Redesigning a minibinder for enamine/imine deaminase

The target, enamine/imine deaminase: MTVKRLHVEKRFSEIAISGNLVHLAGQLATDLDLDIKGQTQQTLDLIDRFLADAGTDKSHIMSVMIFLKDIENDYAGMNEVWDAWCSDIEALPRTCVEAKMYRPDVLVEMTVVAVLP

The starting design, a 94-residue minibinder: GLRRLYNRVYNYLRRAFGIDDDELYRRVARILSRYARRSVELGEIDLQHVRRVLYKILNKAPTFEQAERVASMLEEYVERERRRRREGGGEEEE

The predicted pose of the binder on its target:
């Protein structure tokens, strides 16, 4: 079984596909000046875009790992945006934990595993 | 300075991408110039981030050369600002 990669860069690929399994690299906001709600929205927008590029969508997500810089203060704001994003699908398996981010202005990062329809 | 970086990025994008929406180029230039300013402390520009900004806002995947060119402009700014801080004791240019 081979692995197809999309949006291949020097250090990473955004998408890997093998069989019906789709993996996204960790996604984070494009505008790091935004607060947790803004960064969460942009993160989810990128997830939607890359899932579409892979030929799938959020209704086919198998799991999400959510990393927060400051879970105590940002869990509620992140969930407000997350809940709206999920409002038209069945609830997804997810894990949400605190982590030291690769740079201090990243408030949220998400990794996604999905399947093709 | 920061305005010069903004103008360099903006002008390059206008030439490199054939999108008929000038506000998108301004938005990318603003986001990336602020990103570069915030990156002075770190001393490094993340090519992955540059590509994601270009892709998300312009709705068009940049070529490797396009992303590298933009990242190079940001890196030059970061290096110049770090040198100024070492040599000038933190003088700021507006």
């Amino acid at each position: 079984m081979t692995v197809k990669r999309l949006h291949v860069e020097k250090r990473f690929s955004e998408i890997a596909i093998s069989g019906n399994l789709v993996h996204l690299a960790g996604q984070l906001a494009t505008d790091l000046d935004l607060d947790i709600k803004g960064q969460t929205q942009q993160t989810l927008d990128l997830i939607d875009r890359f899932l579409a590029d892979a030929g799938t969508d959020k209704s086919h997500i198998m799991s999400v790992m959510i990393f927060l810089k400051d879970i105590e203060n940002d869990y509620a704001g992140m969930n407000e945006v997350w809940d709206a994003w999920c409002s038209d699908i069945e609830a997804l398996p997810r894990t949400c934990v605190e982590a030291k981010m690769y740079r201090p202005d990243v408030l949220v990062e998400m990794t996604v595993v999905a399947v093709l329809p | 300075g920061l305005r010069r970086l903004y103008n360099r990025v903006y002008n390059y994008l206008r030439r490199a991408f054939g999108i008929d929406d000038d506000e998108l180029y301004r938005r990318v230039a603003r986001i990336l110039s602020r990103y570069a300013r915030r990156s002075v402390e770190l001393g490094e520009i993340d090519l992955q981030h540059v590509r994601r900004v270009l892709y998300k806002i312009l709705n068009k995947a940049p070529t490797f050369e396009q992303a590298e060119r933009v990242a190079s402009m940001l890196e030059e700014y970061v290096e110049r600002e770090r040198r100024r801080r070492r040599e000038g004791g933190g003088e700021e240019e507006e």

The binder meets the target mainly through its second and third helices. Helix 2 lies against the target's loop residues D31, L32, D33, R103 and D105. Helix 3 runs past the target's E9, F12, E14 and G26 to T30, and along a target helix carrying D45, L46, R49, F50 and D53. All structures and outcomes here come from computation, with nothing measured in a lab. Each candidate mutates the reference, meaning the best design so far, and is compared with it.

What does R52Y+A61V do? The binder's R52 forms a salt bridge with the target's E14, hydrogen bonds to its G26 backbone and rests on its Q27, while binder A61 has no lasting contact. The model rates this candidate less likely to bind and cannot place it reliably. Either mutation could be responsible.

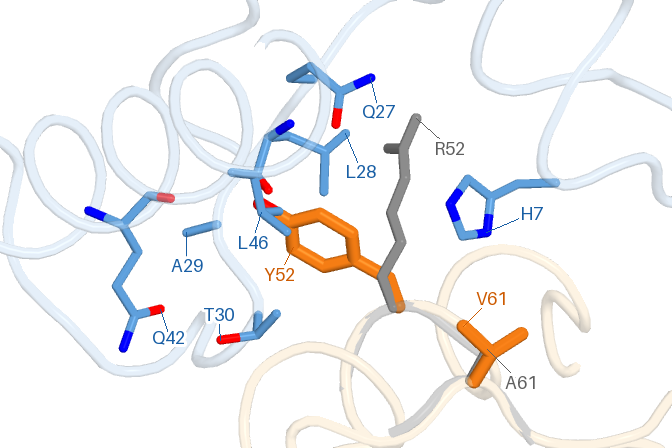
R52Y+A61V overlaid on the reference pose near target H7, Q27 and T30, with old side chains gray, new ones orange and target residues blue. The close-ups each come from a single predicted structure, whose polar contacts are dashed; some don't hold up in repeat predictions, and the text doesn't count them.

What about R52F alone, giving up the same links to target E14, G26 and Q27? The predicted chance of binding hardly moves. The phenylalanine only grazes the target's E14 and T30, which suggests that this arginine's polar contacts are dispensable. The starting design remains the reference.

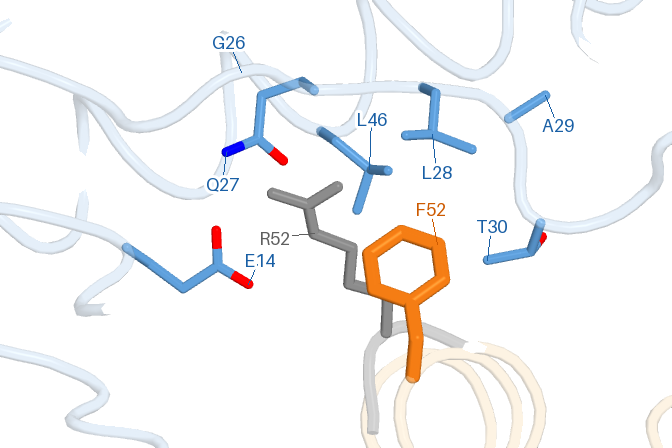
R52F beside target E14, G26 and T30.

How does H49A+R52L+K56L fare? Besides R52, it replaces binder H49, which hydrogen bonds to the target's T30 backbone and lies against T30 and L32, and binder K56, which touches target T30 and L46 and pairs with D45. Binding becomes far less likely, by the model, and no trustworthy pose emerges. Stripping so much polar chemistry from helix 3 may be the cause.

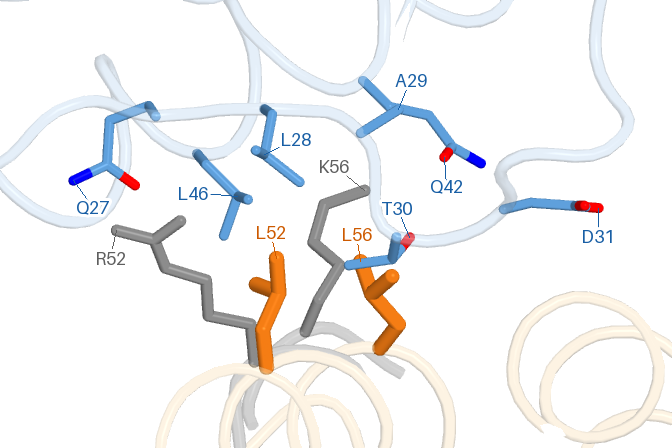
R52L and K56L overlaid on the reference pose near target Q27, T30 and L46.

And H49V by itself, replacing the histidine that sits on target T30 and L32? The model finds it much less likely to bind, with no settled pose. Valine is shorter and its side chain cannot hydrogen bond, so the histidine's fit against the target backbone probably matters.

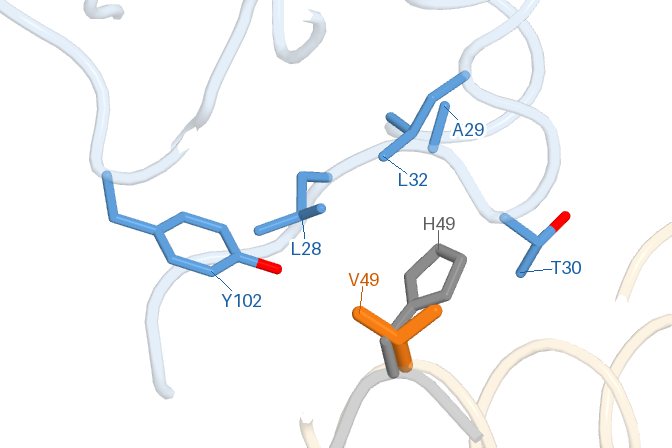
H49V near target T30, L32 and Y102.

What happens with R34Q+R52Q, which removes the binder's salt bridges to target D33 and E14, respectively? This candidate is about as likely to bind as the reference, by the model. Q52 hydrogen bonds to the target's E14 and Q34 just brushes its D33. A new salt bridge from binder R30 to target D31 may offset the losses. The reference stays.

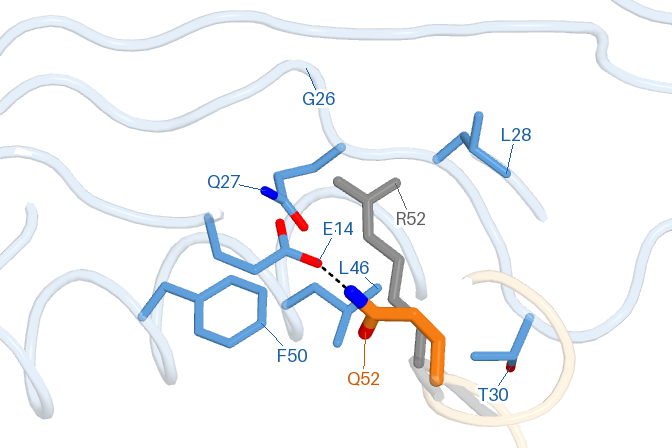
R52Q among target E14, G26 and Q27.

What comes of Y35K+S39M? Both binder residues hydrogen bond to the target's R103, and Y35 also lies against that arginine and target L32. The modelled likelihood of binding drops sharply, and the pose is uncertain. Losing those bonds while putting a positive lysine near R103 is a plausible cause, though the mutations are not separated.

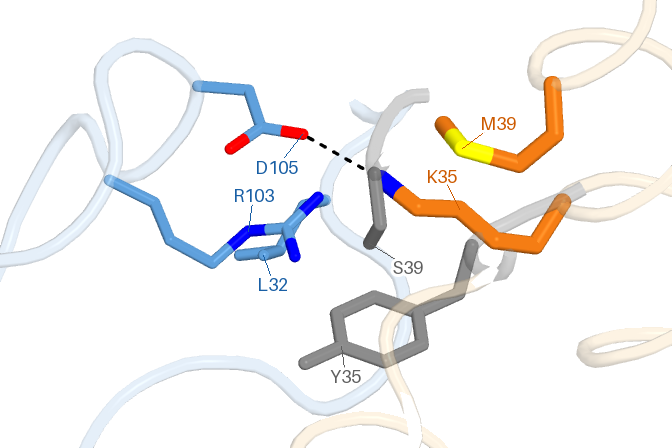
Y35K+S39M near target L32, R103 and D105.

What does Q48R do, at a binder position that rests on the target's F12? By the model, it is more likely to bind, and it becomes the reference. The arginine keeps the F12 contact, adds a salt bridge to target E14 and hydrogen bonds to the target's G26 backbone. Its long stem and charged tip seem suited to an aromatic ring with an acid nearby.

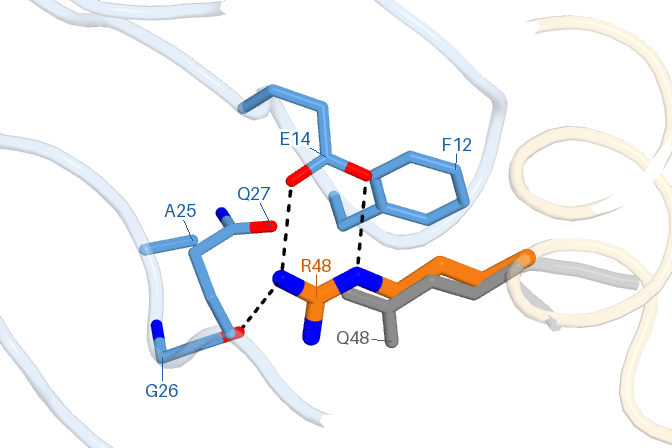
Q48R with target F12, E14 and G26.

How about Y35M+Y55F? Binder Y35 covers target L32 and R103, while binder Y55 touches target H7, R49 and F50 and hydrogen bonds to R49 and D53. The pair is predicted to be less likely to bind. F55 keeps the packing but neither hydrogen bond, M35 scarcely reaches target R103, and binder R48 loses its salt bridge. Either tyrosine could account for the decline.

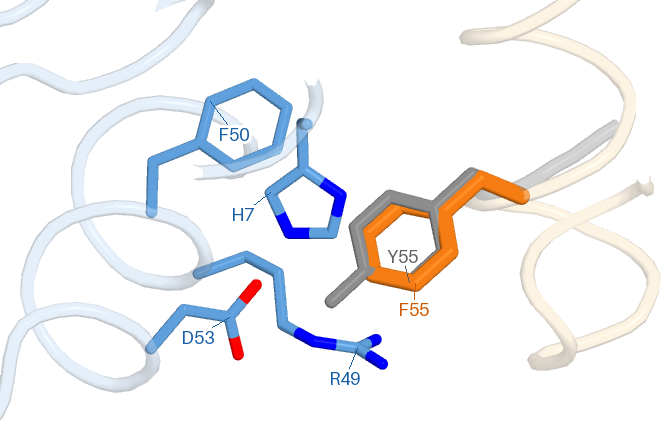
Y55F beside target H7, R49, F50 and D53.

What follows from R52G, now that binder R52 touches target L28 and bonds to the G26 backbone? The candidate is far less likely to bind, by the model. Glycine makes only faint contact with target T30, and binder R48 loses target E14. Since phenylalanine and glutamine were tolerated here, glycine's tendency to loosen a helix may matter more than the lost charge.

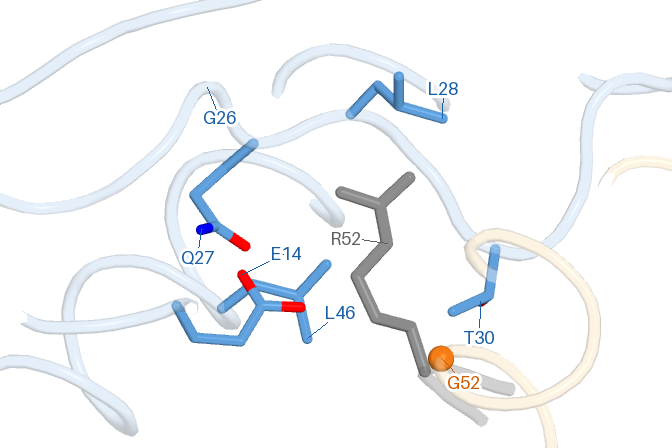
R52G near target E14, G26, L28 and T30.

What is the effect of R34I, at the binder arginine paired with target D33? The model's verdict is that binding is less likely. Isoleucine hardly meets the target's D33. Glutamine was tolerated here alongside R52Q, so a greasy, branched residue beside an acid may be the problem, more than the missing salt bridge alone.

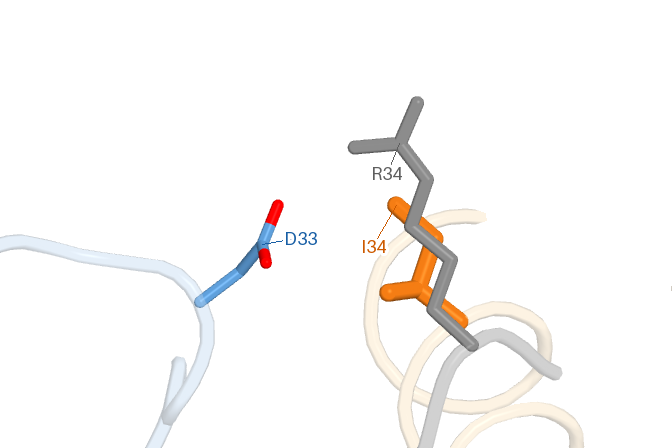
R34I beside target D33.

Where does H49N+R51E+V53A lead? Binder H49 holds the target's T30 and L32, binder R51 pairs with target E9, and binder V53 touches target T30. Predicted binding becomes much less likely, with no dependable pose. E51 would face a like charge and the smaller residues would cover less of T30, but their shares of the loss are unknown.

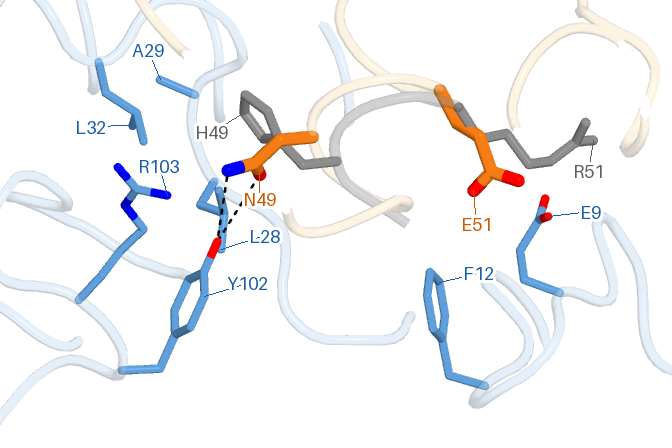
H49N and R51E near target E9, F12 and L32.

What about A61Y+F64R, where binder A61 has no stable contact and binder F64 only skims target E9? The model judges this candidate more likely to bind, and both mutations are carried forward. Y61 settles on the target's H7, which binder Y55 no longer touches, and hydrogen bonds to target E9. R64 forms a salt bridge with that same glutamate. Together they probably extend the interface along this loop.

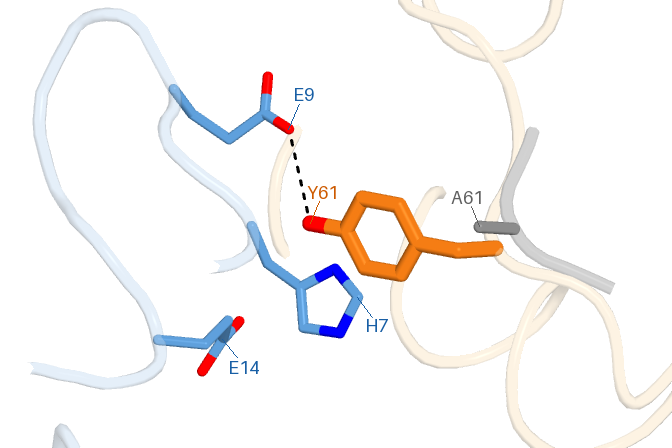
A61Y with target H7, E9 and E14.

How does K56Y compare? The binder's lysine lies on target T30, D45 and L46, with a salt bridge to D45 and a backbone hydrogen bond to target R49. The computed likelihood of binding rises, making this the reference. Tyrosine keeps the packing and backbone bond, reaches target Q42 and hydrogen bonds to D45. Its ring probably fills the space better while still offering the acid a partner.

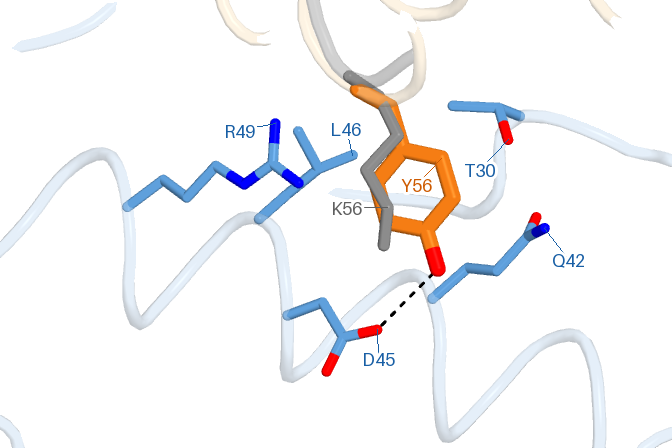
K56Y among target T30, Q42, D45, L46 and R49.

What does I31V+E44D+R51F bring? Binder I31 touches target D31, binder E44 has no persistent partner, and binder R51 lies on target E9 and F12, pairing with E9. This combination is more likely to bind, by the model, and takes over as reference. V31 keeps its contact, D44 grazes target R103, and F51 still covers E9 and F12. Binder R64 may make the old salt bridge redundant, but the contacts do not clearly explain the gain.

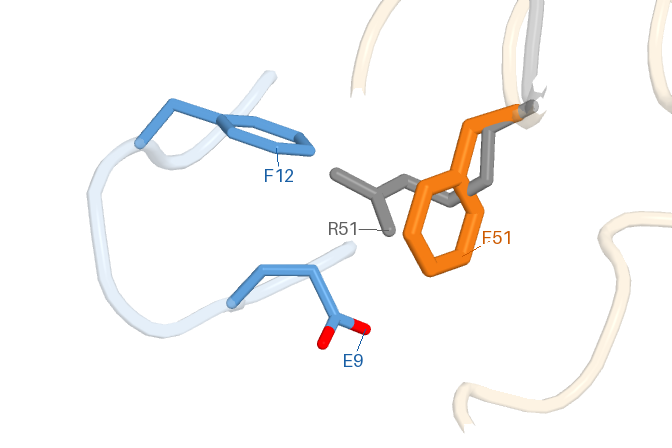
R51F against target E9 and F12.

And R48F, replacing the binder arginine that engages target F12, E14 and G26? The model makes it far less likely to bind and finds no convincing pose. A ring might suit F12, but it cannot supply the salt bridge or the hydrogen bond, which supports the importance of the arginine's tip.

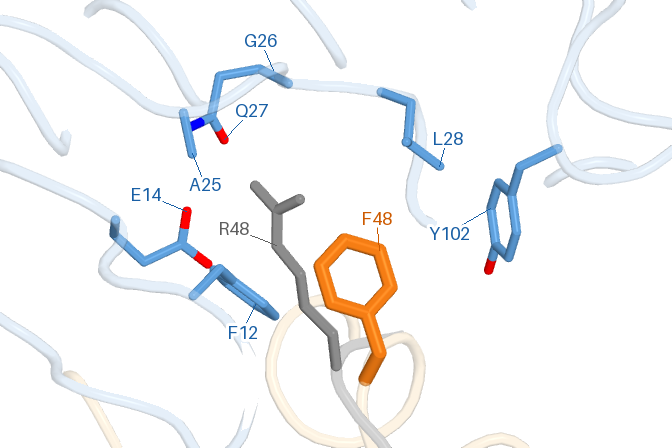
R48F near target F12, E14 and G26.

What happens with R38N+R52S? Binder R38 bridges target D33 and D105, close to the like-charged R103, and binder R52 now rests on target L28, T30 and L46. Binding looks about equally likely to the model, so the reference holds. N38 hydrogen bonds to target D33, and S52 makes only glancing contacts. Binder R37 picks up a salt bridge to D33, perhaps compensating.

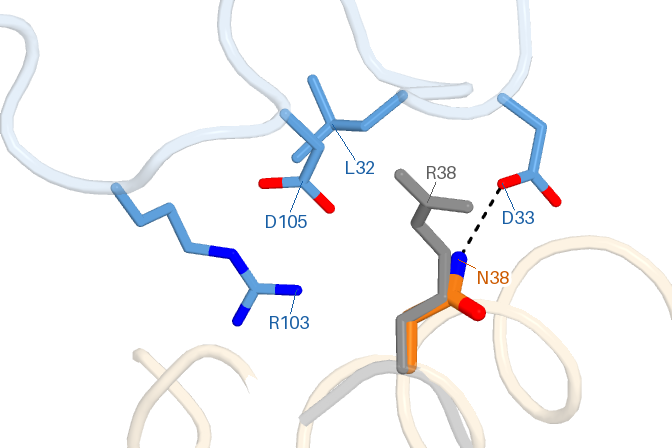
R38N near target D33, R103 and D105.

What does L42Y+R52L+Y56R do? Binder L42 touches target P104 and D105, R52 lies on target L28, T30 and L46, and Y56 fills the space by target Q42, D45 and L46. The result is a design less likely to bind, by the model. Y42 keeps its partners, L52 touches target L46 and F50, and R56 hydrogen bonds to target T30 but leaves D45. That last loss may contribute, though it is not isolated.

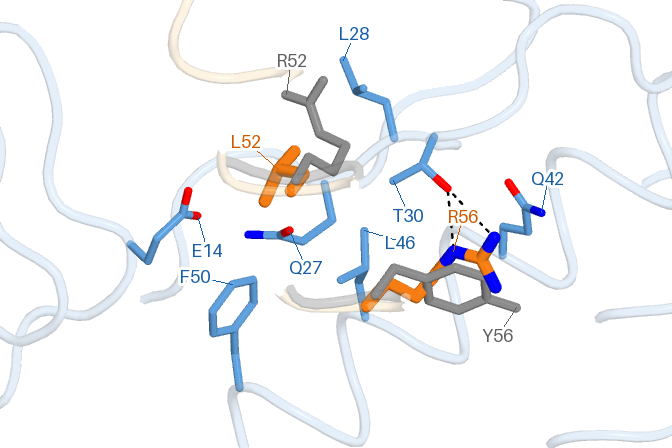
Y56R and R52L near target T30, Q42, L46 and F50.

How does F51H+Y56L+R64Y fare? Binder F51 covers target E9 and F12, Y56 hydrogen bonds to target D45, and R64 pairs with target E9. Its modelled chance of binding falls steeply. H51 loses F12, L56 loses D45, and Y64 finds no regular partner. These losses probably add up.

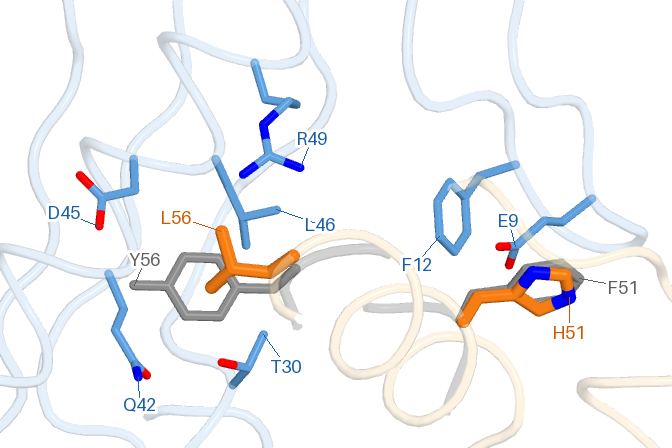
Y56L and F51H near target E9, F12, D45 and L46.

The best design overall carries I31V+E44D+Q48R+R51F+K56Y+A61Y+F64R. By the model, it is far more likely to bind than the starting design, and its interface is predicted with confidence.

Its sequence: GLRRLYNRVYNYLRRAFGIDDDELYRRVARVLSRYARRSVELGDIDLRHVFRVLYYILNKYPTREQAERVASMLEEYVERERRRRREGGGEEEE

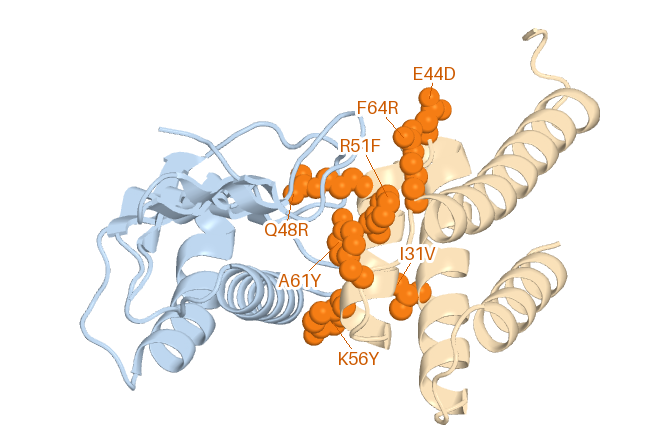
The final complex, with the target pale blue, the binder pale orange and side chains that differ from the start as orange spheres.

For this target, the predictions favor an interface centered on binder helix 3. The clearest preferences are arginine at 48 to span the target's F12, E14 and G26, histidine at 49 against its T30 backbone, and tyrosine at 56 to cover its L46 and hydrogen bond to D45. Around the target's H7, E9 and F12, they favor aromatic residues at binder positions 51 and 61 with arginine at 64, although these were only tested in combinations. Binder Y35 and S39 at target R103, and Y55 at target F50 and D53, look worth keeping on similarly shared evidence.

Binder positions 38 and 52 appear more forgiving, so a salt bridge in a model need not be essential. The predictions argue against glycine at 52, valine at 49, phenylalanine at 48 and isoleucine at 34 and, more tentatively, against placing like charges opposite the target's E9 or R103.